Nanobody mutations against a Rhizobium DUF1284 protein

The target is a DUF1284 domain-containing protein from Rhizobium. Its site spans helices and loops from three stretches of the chain, mixing aromatic side chains with polar and charged ones.

Target sequence: MVPVRLRGHHFLCVLTYRGYGYTEPFVENMTRLVGEIEAGRPVILCKGPDDICGGFTQHCRTVSDHDCGQPHTREMDQTAVEAINALVPVQSGEPFVMDAAMIAALRSGFADNSIRKACLRCSWSDFCTQIAREEYADVKLFET

Starting nanobody (VHH): EVQLVESGGGLVQAGGSLRLSCVASGITDDDYMMAWYRQPPGNERDWVATIPYGGTIYADSVKGRFTVSRDNAKNTLYLQMNSLEPEDTATYYCWDNYYDIWGQGTLVTVSS

Modelled complex:
Amino acid sequence: MVPVRLRGHHFLCVLTYRGYGYTEPFVENMTRLVGEIEAGRPVILCKGPDDICGGFTQHCRTVSDHDCGQPHTREMDQTAVEAINALVPVQSGEPFVMDAAMIAALRSGFADNSIRKACLRCSWSDFCTQIAREEYADVKLFET
Amino acid sequence: EVQLVESGGGLVQAGGSLRLSCVASGITDDDYMMAWYRQPPGNERDWVATIPYGGTIYADSVKGRFTVSRDNAKNTLYLQMNSLEPEDTATYYCWDNYYDIWGQGTLVTVSS
């Protein structure tokens, strides 16, 4: 099965995904991808626009954290990879399955802010912090 | 040109209610993500609620007391504020994610 391509900071975004997003097409795409990840479809780290970005319309190019090709967004990816590297094998270059134990470990680091340096530049940061405070209620990836 | 204009602020006694409006003009896309923020006097801007496509999420400090609603026919975002407390005193701003624009704000003062 072809892996889901995830850029660095999207490994954080999937942790708090509750089915809310920028647009209806974005939500449809991300919900599908997250469901496939939960079902055991492997993920692979990619640089630049990934499969979640495929759900954006051209409108996302006018806001820096929506513009998948901007240097700012690539910096967020690198920051995120550095933060999660000890918890998931993102730097191997090989596909891997994100199982429930791996997601739980990432969520723990997310909740205590130890892996969230990339989120400092994200317009969703307050939203995602609140979901972690709610102990990830109603998330779409390994619902708790 | 896209503009956000907040209204409905004013002076209200503790325990009271107030409804704020944010009228958006010139918006022609399907981006649903907007938010309410507030800035208490002499303090930094605080997050109140985010309203993306799919639902709404609230800060702990307002959860259960504040409700966001949207009237797409009027391009208007509402913030219904109930059980107001003096700590809710602030200038309230709406924000549109897609255009990255803010309104000019509306002042809410809650007296004890």

Initially, nanobody M33 and P52 lie against target W124, while T50 and I57 of CDR2 cover target F127. In CDR3, N97 hydrogen-bonds to target H66 and S123, and Y98 to target H59. The framework meets target D126, Q130, R133 and E134.

All structures and outcomes here are computed predictions, not laboratory measurements. Numbering is sequential along each chain and follows no antibody scheme. Mutations are made in the nanobody, and each mutant is compared with the parent sequence, the best design so far.

1. Together, D29F, M33I, I57L and N97D severely compromise predicted affinity. The mutations alter side chains facing target W124, F127 and H66 all at once. No reliable pose emerges, so the loss cannot be traced to any one contact.

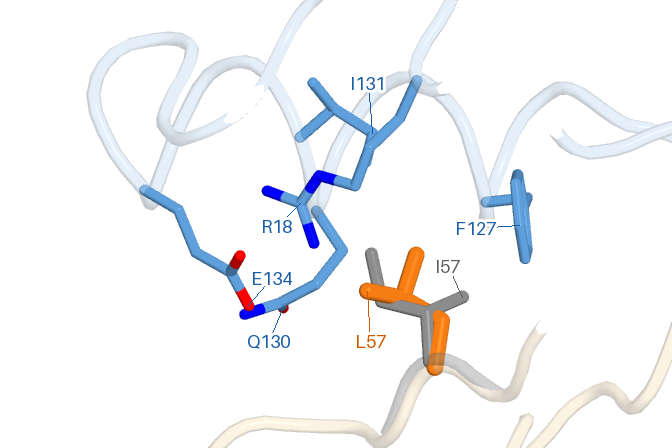
I57L is shown near target R18, F127, Q130 and I131, with the old side chain gray, the new one orange and target residues blue. Throughout, dashed lines are the polar contacts of just the one model drawn; the text follows the consensus of the predictions, so the two can differ.

2. When P52Y is introduced, the modelled complex is much weaker. The compact proline sits against target Y20, G21 and W124. A tyrosine ring is probably too large for that space, although the mutant's placement is too uncertain to confirm a clash.

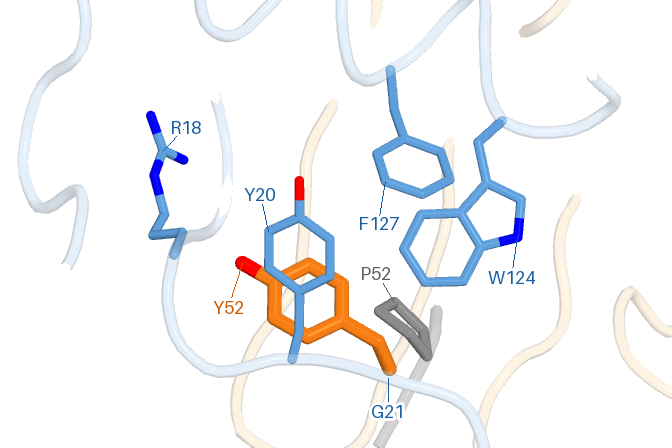
P52Y is shown with target Y20, G21, W124 and F127.

3. The predicted effect of D30K, M33F, M34L and N97D is strongly unfavorable for binding. Aspartate cannot donate hydrogen bonds as asparagine does, which may matter beside target H66 and S123. The side chain touching target W124 also changes, however, and there is no dependable pose to separate these effects.

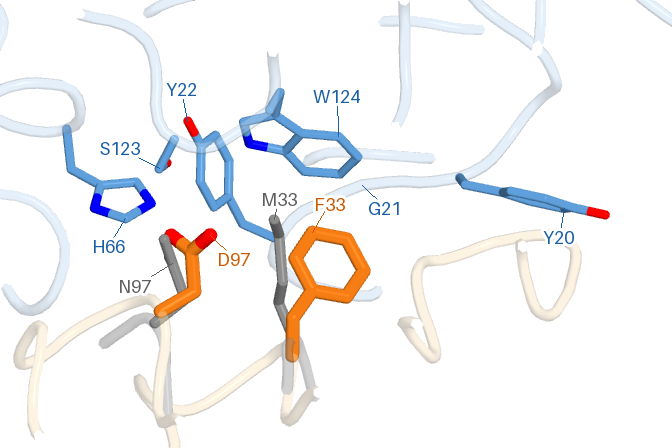
N97D and M33F are laid onto the parent's pose near target Y22, H66, S123 and W124.

4. The M33W and Y99R mutations sharply reduce expected affinity. In the parent, the methionine rests on target W124 and the tyrosine only grazes target V63. The mutant cannot be placed with confidence. Tryptophan's double ring may fit poorly, but the new charge could also be responsible.

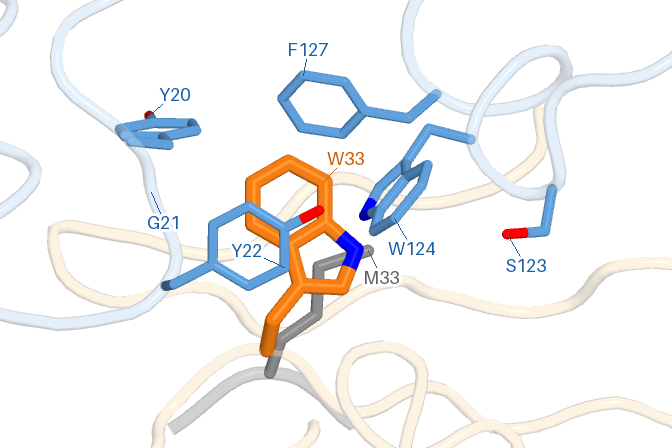
M33W is shown with target Y22, S123, W124 and F127.

5. With N97G, the modelled complex is about as tight as before. The asparagine's hydrogen bonds to target H66 and S123 disappear, and nanobody P52 loses target G21. Meanwhile, nanobody Y98 gains a hydrogen bond to the backbone of target C60, and nanobody Y99 gains one to target H59, which may compensate. The parent sequence stays unchanged.

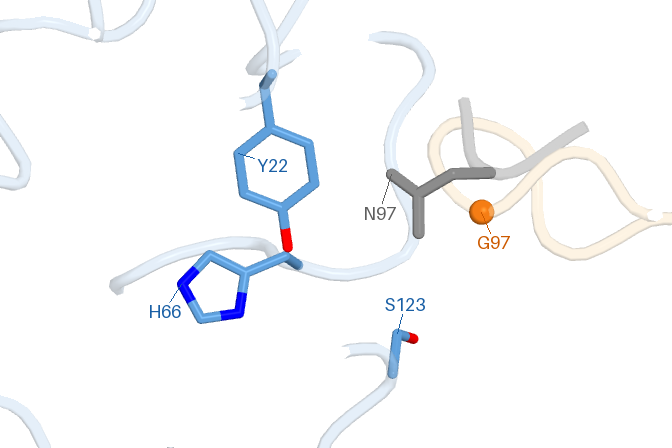
N97G is shown with target Y22, H66 and S123.

6. The combination of D31Y, I57Y, Y98N and D100Y is predicted to be highly unfavorable for binding. It puts a bulky ring where isoleucine meets target R18, F127, Q130 and I131, and removes the ring touching target H59. Either could hurt, but no trustworthy pose is available to tell.

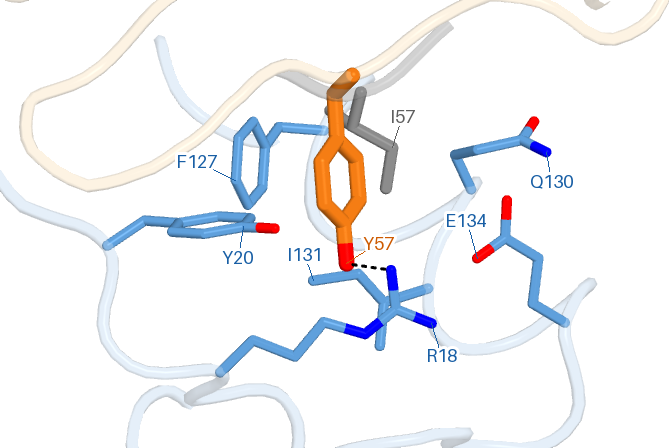
I57Y is shown with target R18, F127, Q130 and I131.

7. The D30G and I57L mutations compromise predicted affinity. Leucine keeps target F127 and Q130 but loses R18 and I131, while glycine gives up a faint contact with target Y22 and T23. Nanobody P52 also loses target G21, and nanobody N97 its hydrogen bond to target H66. New contacts with target T62 and V63 apparently do not make up the difference.

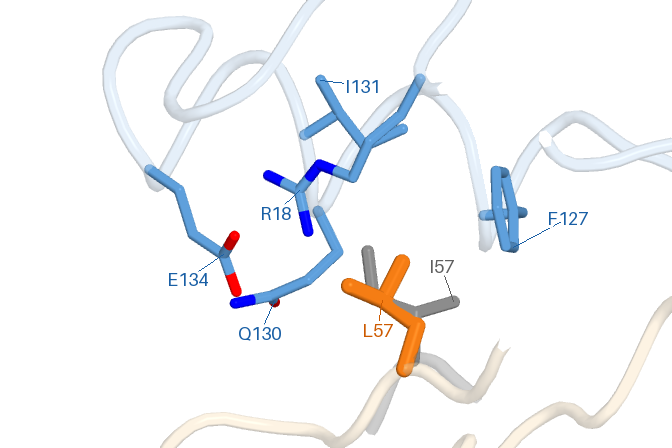
I57L is shown with target R18, F127, Q130 and I131.

8. When Y58E, A59Y, Y98W and D100S are introduced, the computed binding strength is essentially no different. Tryptophan trades the tyrosine's hydrogen bonds to target H59 for packing against target Y22, F56, C60, V63 and S64. Serine adds a hydrogen bond to target D65, and the other two positions still only brush target Q130. Gains and losses seem to balance, and the mutations are not kept.

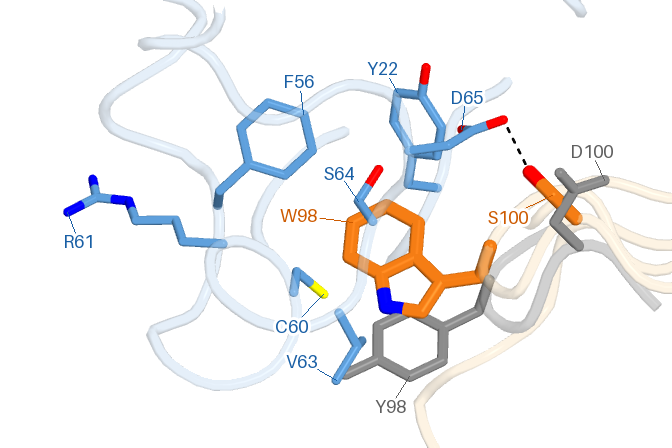
Y98W and D100S are shown with target Y22, F56, C60, V63, S64 and D65.

9. The predicted effect of Y53H is unfavorable for binding. Histidine retains both the backbone hydrogen bond with target G21 and the packing against target T23, E24 and V27, so the contacts do not explain the loss. Its smaller, more polar ring may cover that patch less well.

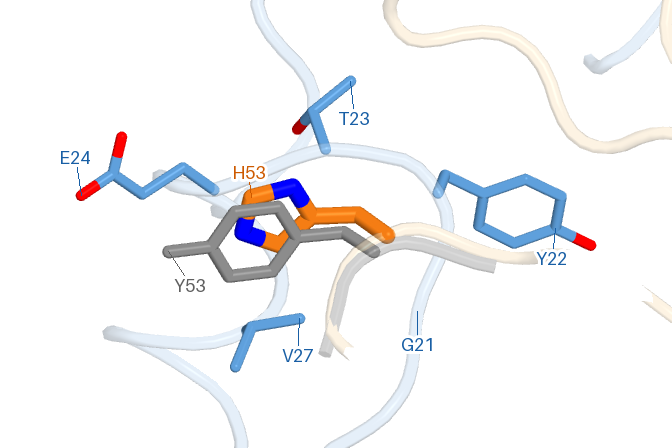
Y53H is shown with target G21, T23, E24 and V27.

10. Together, D29N, G54W, Y58H and Y98S greatly lower expected affinity. Serine removes the ring lying against target H59, while tryptophan adds bulk where glycine just reaches target Y20. Both are plausible causes, but the mutant has no well-defined pose.

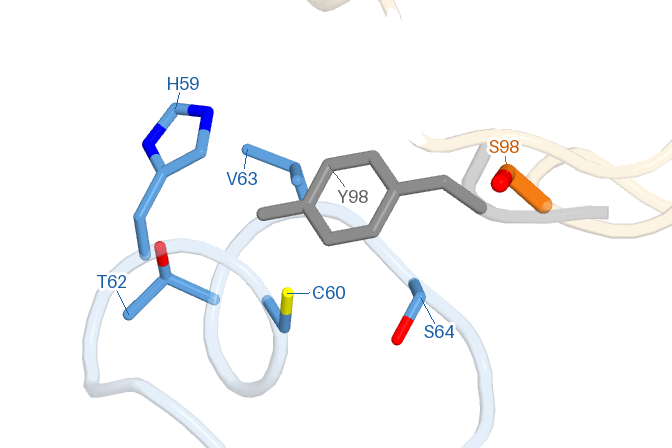
Y98S is shown with target H59, C60, V63 and S64.

11. When G55M and N97Y are introduced, the modelled complex is weaker. Both residues grow, one near target Y20 and the other where asparagine bonds to target H66 and S123. Crowding is a possible cause, though the new contacts cannot be reliably assigned.

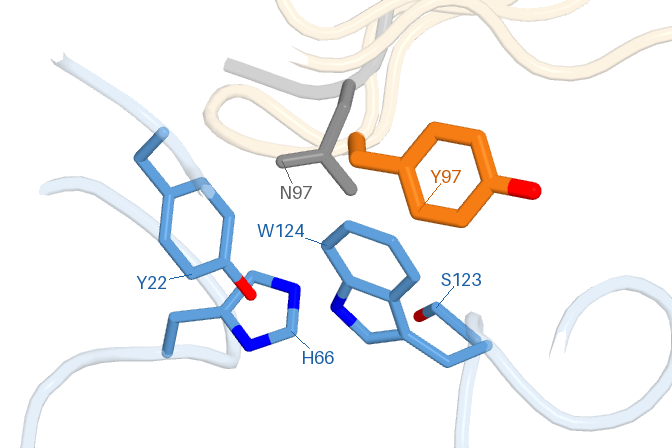
N97Y is shown with target Y22, H66, S123 and W124.

12. The pair G55E and Y98E is computed to be strongly unfavorable for binding. It replaces a glycine near target Y20 and the tyrosine on target H59 with negative charges, which are costly to bury without partners. That explanation is tentative, since no convincing pose results.

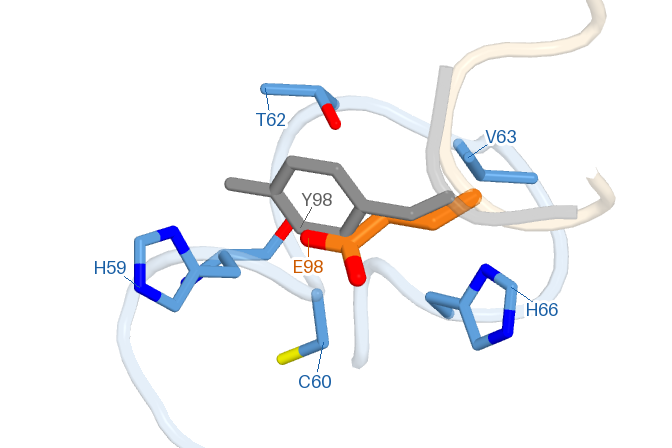
Y98E is laid onto the parent's pose near target H59, C60, V63 and H66.

13. The P52V and I57L mutations boost predicted affinity, and both enter the parent sequence. Valine keeps target Y20 and W124 but loses G21; leucine keeps target F127, Q130 and I131 but loses R18. Nanobody D31 now touches target Y22, and nanobody N97 loses its bond to target H66. The contacts alone do not explain the gain, which may reflect a better nonpolar fit. I57L also appears in mutants 1 and 7, so it does not ensure improvement.

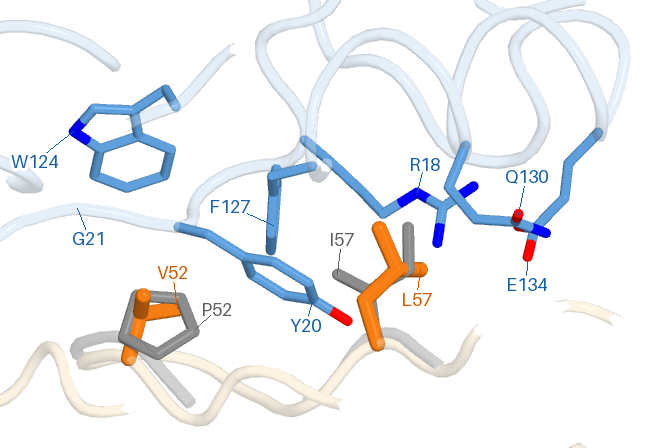
P52V and I57L are shown with target Y20, W124, F127 and Q130.

14. With N97W, the modelled complex is far weaker than that of the new parent. The asparagine that bonds to target S123 gives way to the largest side chain, and the nanobody no longer settles into a clear pose. Since glycine is tolerated here, excess bulk is a likelier cause than the missing amide.

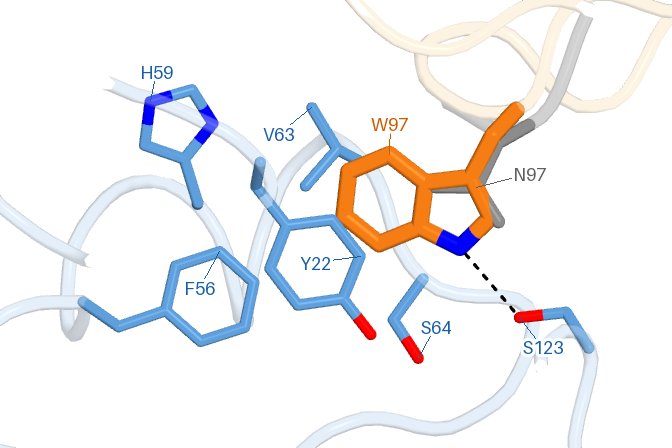
N97W is shown with target Y22, F56, H59 and S123.

15. The predicted effect of Y32G, M33Y, N97G and D100K is favorable for binding, and all four are carried forward. The new tyrosine keeps methionine's contact with target W124, adds target Y22 and S123, and hydrogen-bonds to the latter's backbone. Lysine forms a salt bridge with target D65, where aspartate only skimmed target S64. Nanobody G32 retains the backbone bond with target Y22, and nanobody G97 bonds to target S123 through its own backbone. Wider aromatic packing and complementary charge plausibly help, but neither is tested alone.

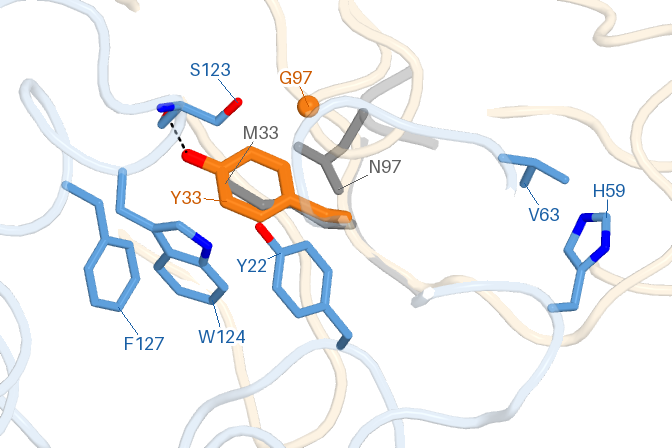
M33Y and N97G are shown with target Y22, S123 and W124.

16. The M34L mutation raises predicted affinity and is kept. Neither residue makes a lasting target contact, and nanobody Y33 loses its packing against target S123, so the contacts offer no explanation. Leucine may act indirectly, by changing how the nanobody core supports CDR1.

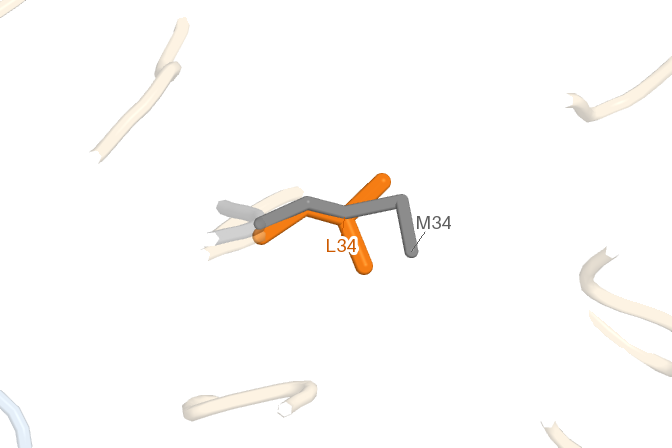
M34L is shown with no target residue close enough to draw.

The best design is mutant 16, which carries Y32G, M33Y, M34L, P52V, I57L, N97G and D100K. It is predicted to bind far better than the starting nanobody, with a confidently modelled interface.

Final sequence: EVQLVESGGGLVQAGGSLRLSCVASGITDDDGYLAWYRQPPGNERDWVATIVYGGTLYADSVKGRFTVSRDNAKNTLYLQMNSLEPEDTATYYCWDGYYKIWGQGTLVTVSS

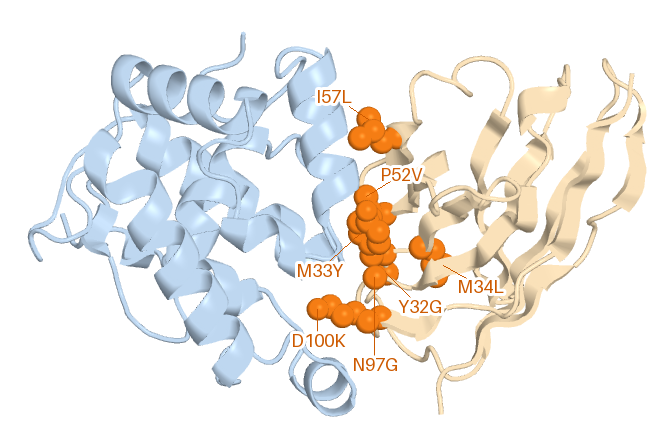
The whole final complex is shown with the target pale blue, the nanobody pale orange and side chains that differ from the start as orange spheres.

The predictions favor a binder that covers the target's aromatic patch with closely fitting side chains. That means tyrosine at binder position 33 against target Y22 and W124, a compact nonpolar residue at 52 against target Y20 and W124, and an aliphatic one at 57 against target F127 and I131. At binder position 53, tyrosine is preferred to histidine over target T23, E24 and V27.

In CDR3, the favored arrangement is a small residue at 97 near target H66 and S123, an aromatic at 98 against target Y22 and C60, and lysine at 100 beside target D65. Framework Y37, W47, D60 and K63 engage target D126, Q130 and E134, although no mutant tests them.

The clearest things to avoid are large rings at binder positions 52 and 97. Aspartate at 97, nonaromatic residues at 98 and replacements for the binder's glycines at 54 and 55 also fare poorly in the predictions, but are tried only alongside other mutations.